# Shaping a minibinder against Tn3 resolvase

The starting design is a 78-residue minibinder with three helices, set against a sequence from the transposon Tn3 resolvase of Eubacteriales. Every structure and binding effect here is computed rather than measured.

Target: MNYSYERVSTIKQDEKRQEMALEHIKINKRYIDKVTGKSADRPKLNKLKLEAKKTDNVYCESISRLGRNVDDLRSLCEFFKEKGVVVHFIKEGFNTNGDTYKFLLTILGAVAEMEREITAQRL

Starting design: SPREAVEIIKEAFRDISEHGGEERARKFARILRRVLRRIVDEFAPYDLDDEEREIVKKEMEEFLDEIMEDAEERFRKR

Here is the predicted structure of the unmutated complex.
Amino acid sequence: MNYSYERVSTIKQDEKRQEMALEHIKINKRYIDKVTGKSADRPKLNKLKLEAKKTDNVYCESISRLGRNVDDLRSLCEFFKEKGVVVHFIKEGFNTNGDTYKFLLTILGAVAEMEREITAQRL
Amino acid sequence: SPREAVEIIKEAFRDISEHGGEERARKFARILRRVLRRIVDEFAPYDLDDEEREIVKKEMEEFLDEIMEDAEERFRKR
Repeated sequence: MNYSYERVSTIKQDEKRQEMALEHIKINKRYIDKVTGKSADRPKLNKLKLEAKKTDNVYCESISRLGRNVDDLRSLCEFFKEKGVVVHFIKEGFNTNGDTYKFLLTILGAVAEMEREITAQRL
Repeated sequence: SPREAVEIIKEAFRDISEHGGEERARKFARILRRVLRRIVDEFAPYDLDDEEREIVKKEMEEFLDEIMEDAEERFRKR
């Protein structure tokens, strides 16, 4: 099955832009969460994590629609990969089954560590 | 550290170029630039005020711009 996941702001144009990015892809079921400030609640993502299974695909407009930060993105990508689910990021042009994904994972780890260090120095 | 991140990225480019050729390395550079740009523009640590967030974002942006400049230099032959 082909799923889409969207995380939309309160701006109507944001949802439309995400849908247009995916319009060329056959989507069987859409999961949409709304951004609610500092809330970590993503009930539709949690349902998608439970329903998606081996050989399924998840499509996102960009990495920022799935992850809230670099660590969150890494965790979610690895979660789906462990289930045999391929996640596709349209704007960046990669997926979690591509041969460059392992290099991206390593780089994202280094970037996340750097972000934490910069943040700690400022606080 | 930021310097460790730079070395990891440079090593990844070297590995891809040596085993997959220049075309794959250029594709990876394009993907990586898009990913890093999205991180700077749209990812933010929670629980920072606006001033703190801008400082962290600016430092991240300067660092990531430097990394991409170094990486892309290997593929600019004009």

Binder helix 1 lies along the target helix from Phe103 to Met114, and helix 3 meets its continuation toward Arg122. Helix 2 and the following loop reach the target's Glu92–Phe94 and Ser62–Leu73 regions. Each candidate is made from the best design so far and compared with it. Mutations always refer to the binder.

## Across the three helices

Problem 1. Would A5G/I31V/I55R/V56R help or hurt the interaction? Binder Ala5 touches target Ala110, Ile31 meets target Gly93, Phe94 and Leu104, and Ile55 and Val56 contact target Arg122 and Ile118, respectively.

Solution. Neither, really, in the prediction, so the starting design stays. Gly5 makes only faint contact, and Val31 meets target Phe94 and Thr100. Arg56 forms a salt bridge with target Glu115, while Arg55 sits near the like-charged target Arg122. Gains and losses may cancel.

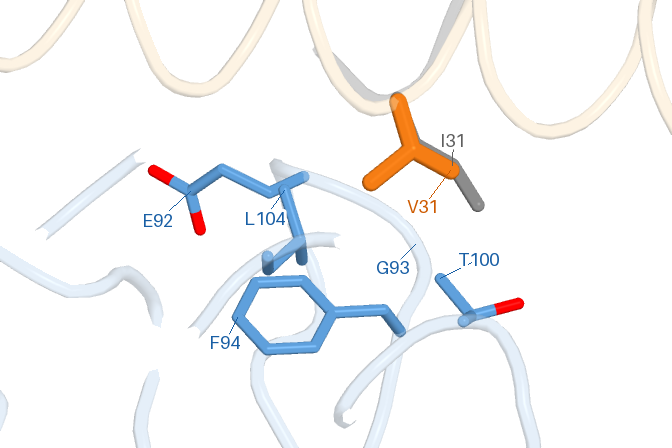
I31V near target Gly93, Phe94, Thr100 and Leu104, with the old side chain gray, the new one orange and target residues blue. Here and below, any dashes link polar atoms that lie close in one sampled model; the description keeps to bonds found in a majority of the models.

Problem 2. What's the verdict on I9L/L32H/R34Y/Y46M? Binder Ile9 and Leu32 both touch target Ile107, Arg34 touches target Glu92, and Tyr46 has no consistent partner.

Solution. Unfavourable, with much weaker predicted binding; the candidate is dropped. The binder shifts, placing His32 against target Thr100, Phe103 and Ile107, and Arg38 near the like-charged target Lys91. Polar histidine may suit this greasy patch poorly, though no mutation is isolated.

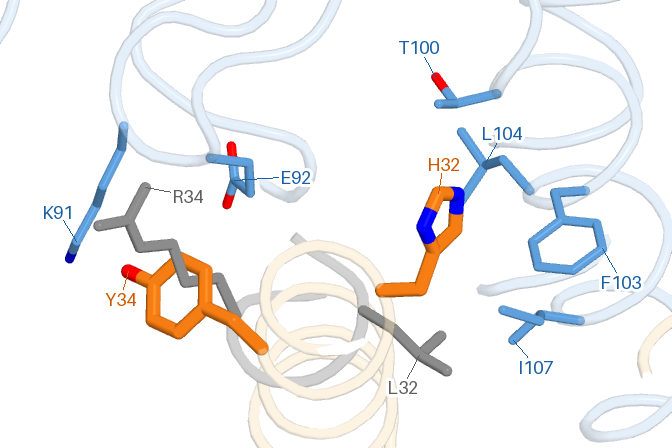
L32H/R34Y with target Glu92, Thr100, Phe103 and Ile107.

## Helix 2 and its neighbours

Problem 3. Is A5N/R38Y/V56I/E59K bad news for binding? Binder Ala5 touches target Ala110, and Val56 and Glu59 touch target Ile118. Arg38 lies along target Ser62–Ser64 and forms a salt bridge with target Glu92.

Solution. Yes, predicted binding suffers badly, and the candidate is rejected. No reliable placement emerges, so the cause is uncertain. Tyrosine removes a positive charge near target Glu92, but any of the mutations could contribute.

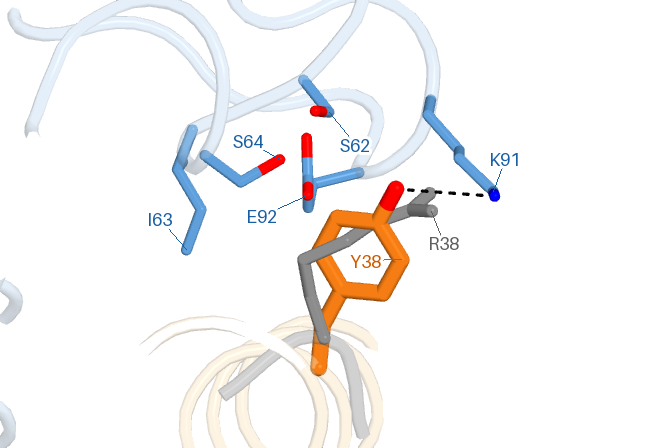
R38Y with target Ser62, Ile63, Ser64 and Glu92.

Problem 4. Could L36E weaken the interaction? Binder Leu36, in helix 2, only grazes target Val111.

Solution. Yes, it is predicted to weaken it greatly, and leucine stays. The binder has no dependable position on the target. So light a contact hardly explains this; leucine may support the binder's own core, where a charge would be costly.

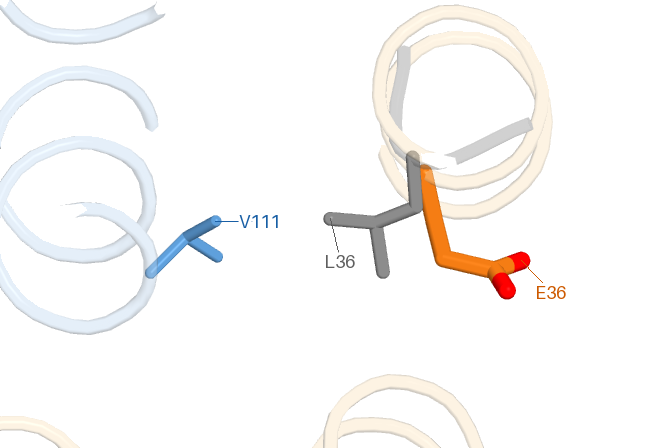
L36E beside target Val111.

Problem 5. Would E52S count as an affinity-maturing change? Binder Glu52, in helix 3, rests against target Leu123.

Solution. No, predicted affinity stays flat, and the mutation is not kept. The shorter serine finds no lasting partner, suggesting that this contact at the end of the target chain contributes little.

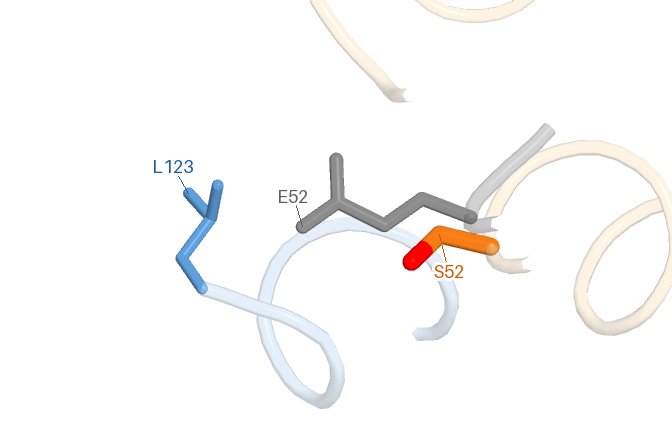
E52S beside target Leu123.

Problem 6. Would I31A/R38V/I39K/P45L help or hurt? Binder Ile31 meets target Phe94 and Leu104, Arg38 pairs with target Glu92, Ile39 touches target Val70 and Val111, and Pro45 touches target Glu115.

Solution. Hurt, severely, by the prediction; none is kept. The complex cannot be modelled with confidence. Putting lysine's charge between the target's valines is a plausible cause, as is trimming Ile31, but the effects cannot be separated.

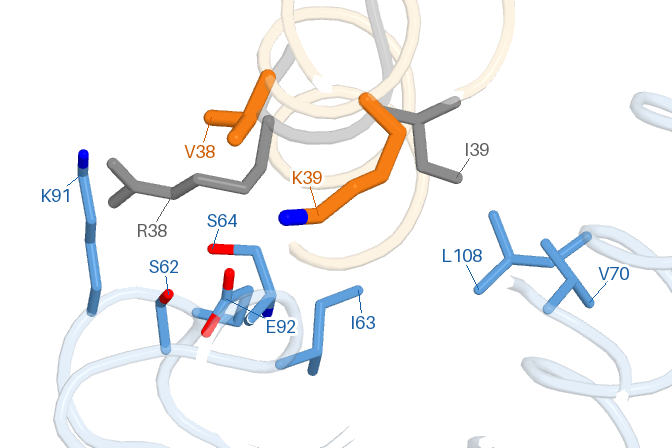
R38V/I39K with target Ile63, Ser64, Val70 and Glu92.

Problem 7. What's the verdict on F28W/L36A/R38F/Y46N? Binder Phe28 nestles against target Thr100, Phe103, Leu104 and Ile107. Leu36 grazes target Val111, Arg38 pairs with target Glu92, and Tyr46 lacks a regular partner.

Solution. Unfavourable: predicted binding falls sharply, and the candidate is discarded. Its placement is unresolved. Tryptophan could crowd the target's hydrophobic patch, alanine could leave a cavity, or the lost charge at position 38 could matter.

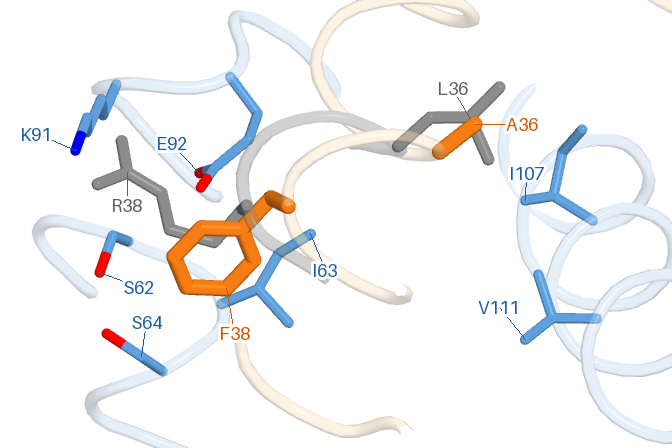
L36A/R38F with target Ser64, Glu92, Ile107 and Val111.

Problem 8. Is L32Y bad news for binding? Binder Leu32 sits against target Ile107.

Solution. Yes, predicted binding suffers greatly, so leucine remains. No convincing bound arrangement appears. Together with the histidine candidate, this suggests a snug, nonpolar site that accommodates neither a ring nor a polar group well.

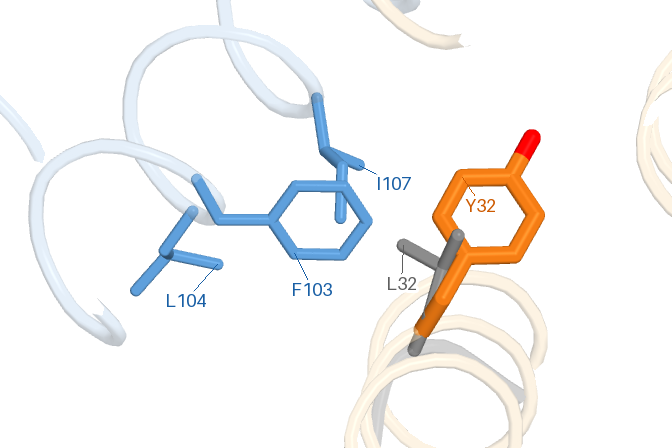
L32Y with target Phe103, Leu104 and Ile107.

## Around target Phe103 and Met114

Problem 9. Could F13M/D15E/K27V/F63N weaken the interaction? Binder Phe13 and Lys27 have no stable target contacts, Asp15 brushes target Phe103, and Phe63 touches target Met114.

Solution. Unlikely; the prediction is stronger binding, and this becomes the best design so far, carrying all four mutations. Met13, Glu15 and Val27 make no steady contact. Asn63 still touches target Met114, and binder Leu64 now joins it. Removing the ring may let helix 3 settle differently, but no single mutation can take the credit.

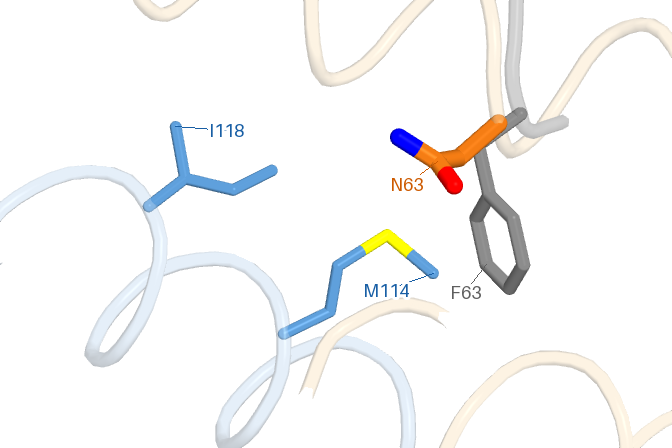
F63N with target Met114 and Ile118.

## The loop after helix 2

Problem 10. Would P2V/V35I/F43D/A44Y count as affinity maturation? Binder Pro2 touches target Met114 and Ile118, and Val35 touches target Glu92 and Phe94. Phe43 fits among target Ile63, Ser64, Gly67–Val70 and Leu73, while Ala44 skims target Arg68, Asn69 and Glu115.

Solution. No, it erodes predicted affinity drastically and is set aside. No trustworthy complex results. Aspartate in a largely hydrophobic pocket is a likely culprit, though tyrosine's bulk next door could also interfere.

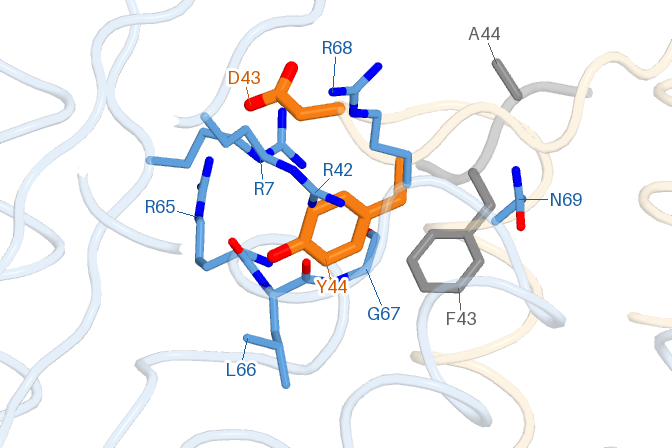
F43D/A44Y, laid onto the earlier design's pose, with target Arg65, Leu66, Gly67, Arg68 and Asn69.

Problem 11. Would R24I/V35A/F43M/P45V help or hurt? Binder Arg24 forms a salt bridge with target Asp99, Val35 touches target Glu92 and Phe94, Phe43 fills the pocket by target Ile63 and Leu73, and Pro45 touches target Glu115.

Solution. Hurt, and heavily, in the prediction; the candidate is dropped. With its position uncertain, blame cannot be assigned. It gives up a charge pair, some nonpolar bulk and a proline that may stiffen the loop.

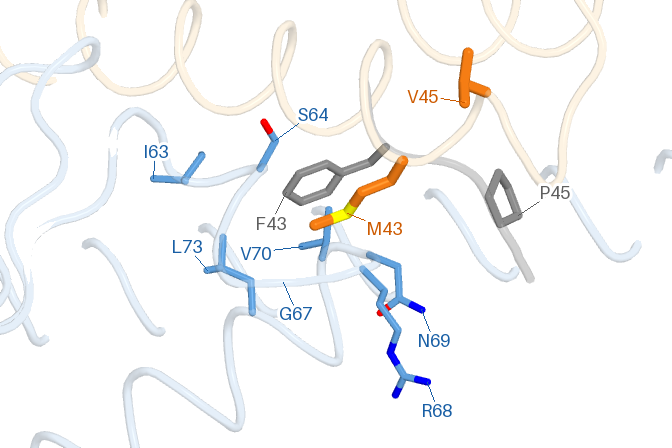
F43M/P45V with target Ile63, Asn69, Val70 and Leu73.

## Charge pairs and the interface rim

Problem 12. What's the verdict on E59Q? In the best design so far, binder Glu59 touches target Ile118 and forms a salt bridge with target Arg122.

Solution. Neutral. Predicted binding is about the same, so glutamate stays. Gln59 touches both target residues without the salt bridge, suggesting that the negative charge adds little here.

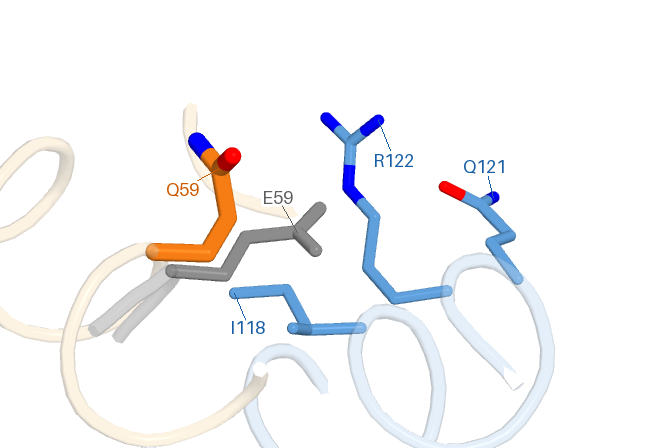
E59Q with target Ile118, Gln121 and Arg122.

Problem 13. Is R38K bad news for binding? Binder Arg38 runs along target Ser62–Ser64 and pairs with target Glu92.

Solution. No, the prediction is neutral news, and arginine stays. Lys38 touches target Ile63 and Ser64 but loses target Ser62 and the salt bridge. That bridge therefore seems dispensable. A long, positive side chain may be enough, although tyrosine, valine and phenylalanine were only tried alongside other mutations.

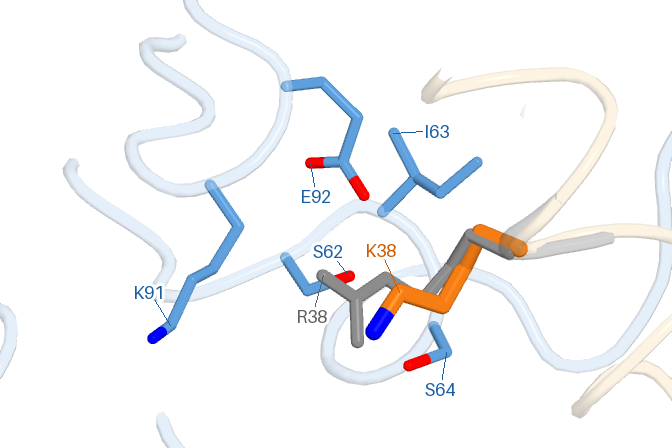
R38K with target Ser62, Ile63, Ser64 and Glu92.

Problem 14. Could P2A/I16V/F43M/I55V weaken the interaction? Binder Pro2 touches target Met114 and Ile118, Ile16 touches target Phe103, Phe43 occupies the target's Ile63–Leu73 pocket, and Ile55 touches target Arg122.

Solution. Unlikely; predicted binding stays similar, and the candidate is not adopted. Ala2 makes only glancing contact, Val16 keeps target Phe103, and Val55 loses its partner. Met43 retains much of the pocket, including target Ile63 and Leu73. Flexible, nonpolar methionine seems an adequate substitute, so it probably does not explain candidate 11 alone.

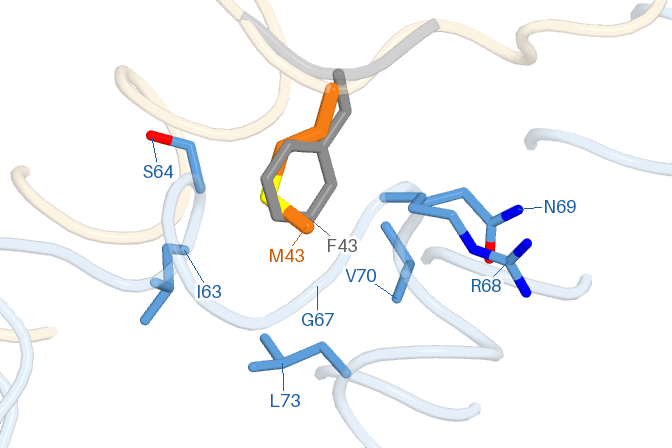
F43M with target Ile63, Ser64, Gly67, Asn69 and Leu73.

## Along the target helix from Phe103 to Arg122

Problem 15. Would I16V/L32E/V56I/L64H count as affinity maturation? Binder Ile16 touches target Phe103, Leu32 touches target Ile107, Val56 meets target Ile118 and Arg122, and Leu64 touches target Met114.

Solution. No, predicted affinity erodes steeply, and the candidate is rejected. The binder cannot be placed reliably. Glutamate against target Ile107 is the leading suspect, given the other results at position 32, though His64 also puts a polar group at a nonpolar contact.

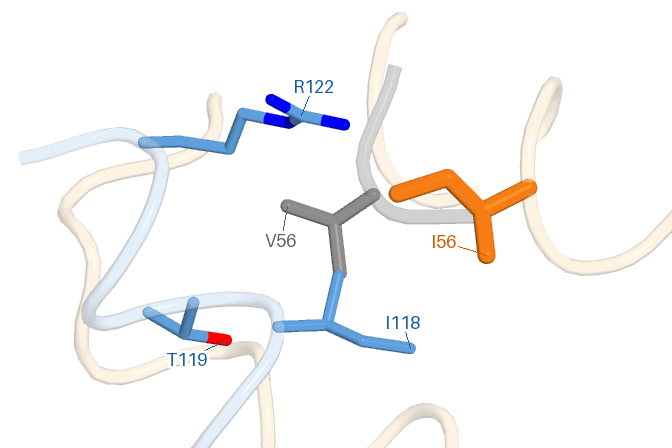
V56I, laid onto the earlier design's pose, with target Ile118, Thr119 and Arg122.

Problem 16. Would M60R help or hurt? Binder Met60, in helix 3, lies across target Met114, Glu115 and Ile118.

Solution. Hurt, by a wide predicted margin, so methionine stays. Arg60 gains a salt bridge with target Glu115 but leaves target Met114 and Ile118. Binder Pro2 and Ala5 also lose contacts, although Ile8 and Ala12 gain some. The charge pair apparently cannot repay the lost hydrophobic packing.

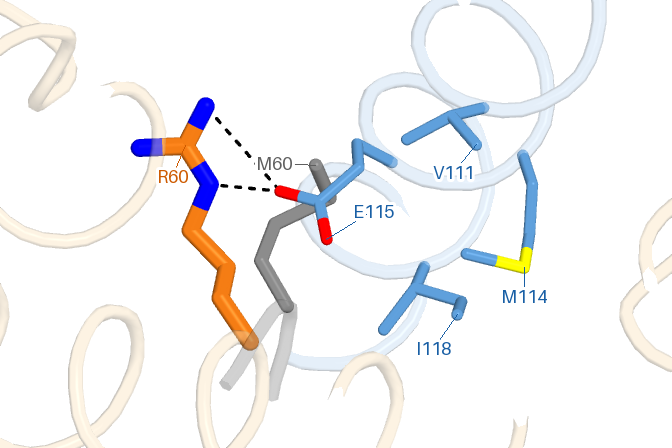
M60R with target Val111, Met114, Glu115 and Ile118.

Problem 17. What's the verdict on P2L? Binder Pro2, at the start of helix 1, rests against target Met114 and Ile118.

Solution. Unfavourable, with weaker predicted binding; proline stays. Leu2 keeps both partners and binder Ala5 gains target Glu113, but the backbone hydrogen bond between binder Ser1 and target Glu117 disappears. Since alanine was tolerated in combination, leucine's bulk may be displacing the helix tip.

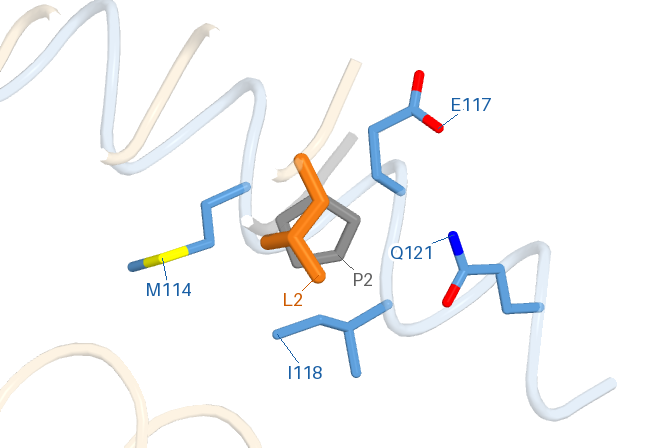
P2L with target Met114, Glu117, Ile118 and Gln121.

Problem 18. Is I16A bad news for binding? Binder Ile16, in helix 1, touches target Phe103.

Solution. No, good news: predicted binding rises, and this becomes the best design so far. Ala16 still touches target Phe103, so the contacts do not explain the gain. A smaller side chain may give the ring more room, or alanine may stabilise the helix. The intermediate-sized valine was never tested alone.

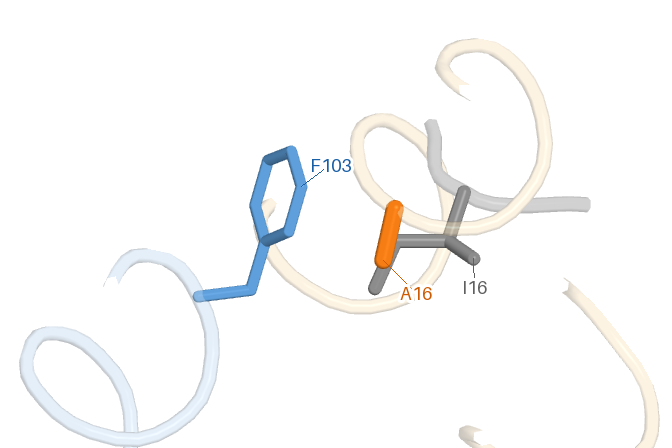
I16A beside target Phe103.

## What this target wants from a binder

The best design overall carries F13M/D15E/I16A/K27V/F63N. It is predicted to bind far better than the start, with a confidently modelled interface.

Final design: SPREAVEIIKEAMREASEHGGEERARVFARILRRVLRRIVDEFAPYDLDDEEREIVKKEMEENLDEIMEDAEERFRKR

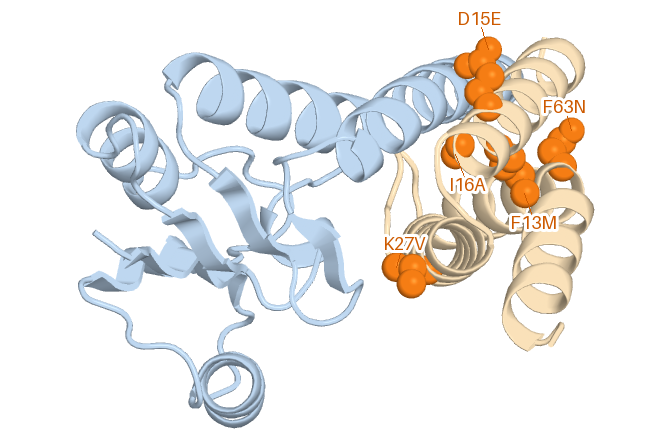
The whole final complex, with the target pale blue, the binder pale orange and side chains that differ from the start as orange spheres.

The predictions favor a continuous nonpolar face along the target helix. The clearest cases are binder Leu32 against target Ile107, Met60 against target Met114 and Ile118, and Leu36, which may support the fold. Binder Phe28, Ile31, Val35 and Ile39 extend this face, although their individual importance is untested. Position 43 appears to need a sizeable hydrophobic side chain, phenylalanine or methionine, by target Ile63 and Leu73.

In helix 1, the predictions favor compact residues: alanine at 16 beside target Phe103, and proline over leucine at 2. Arginine and lysine serve about equally at 38, while positions 52 and 59 accept uncharged polar replacements.

The changes to avoid are charges at binder positions 36 and 60, rings or polar groups at 32, and probably charges at 39 and 43. In these predictions, losing a salt bridge at the rim costs little, while trading hydrophobic packing for one costs a great deal.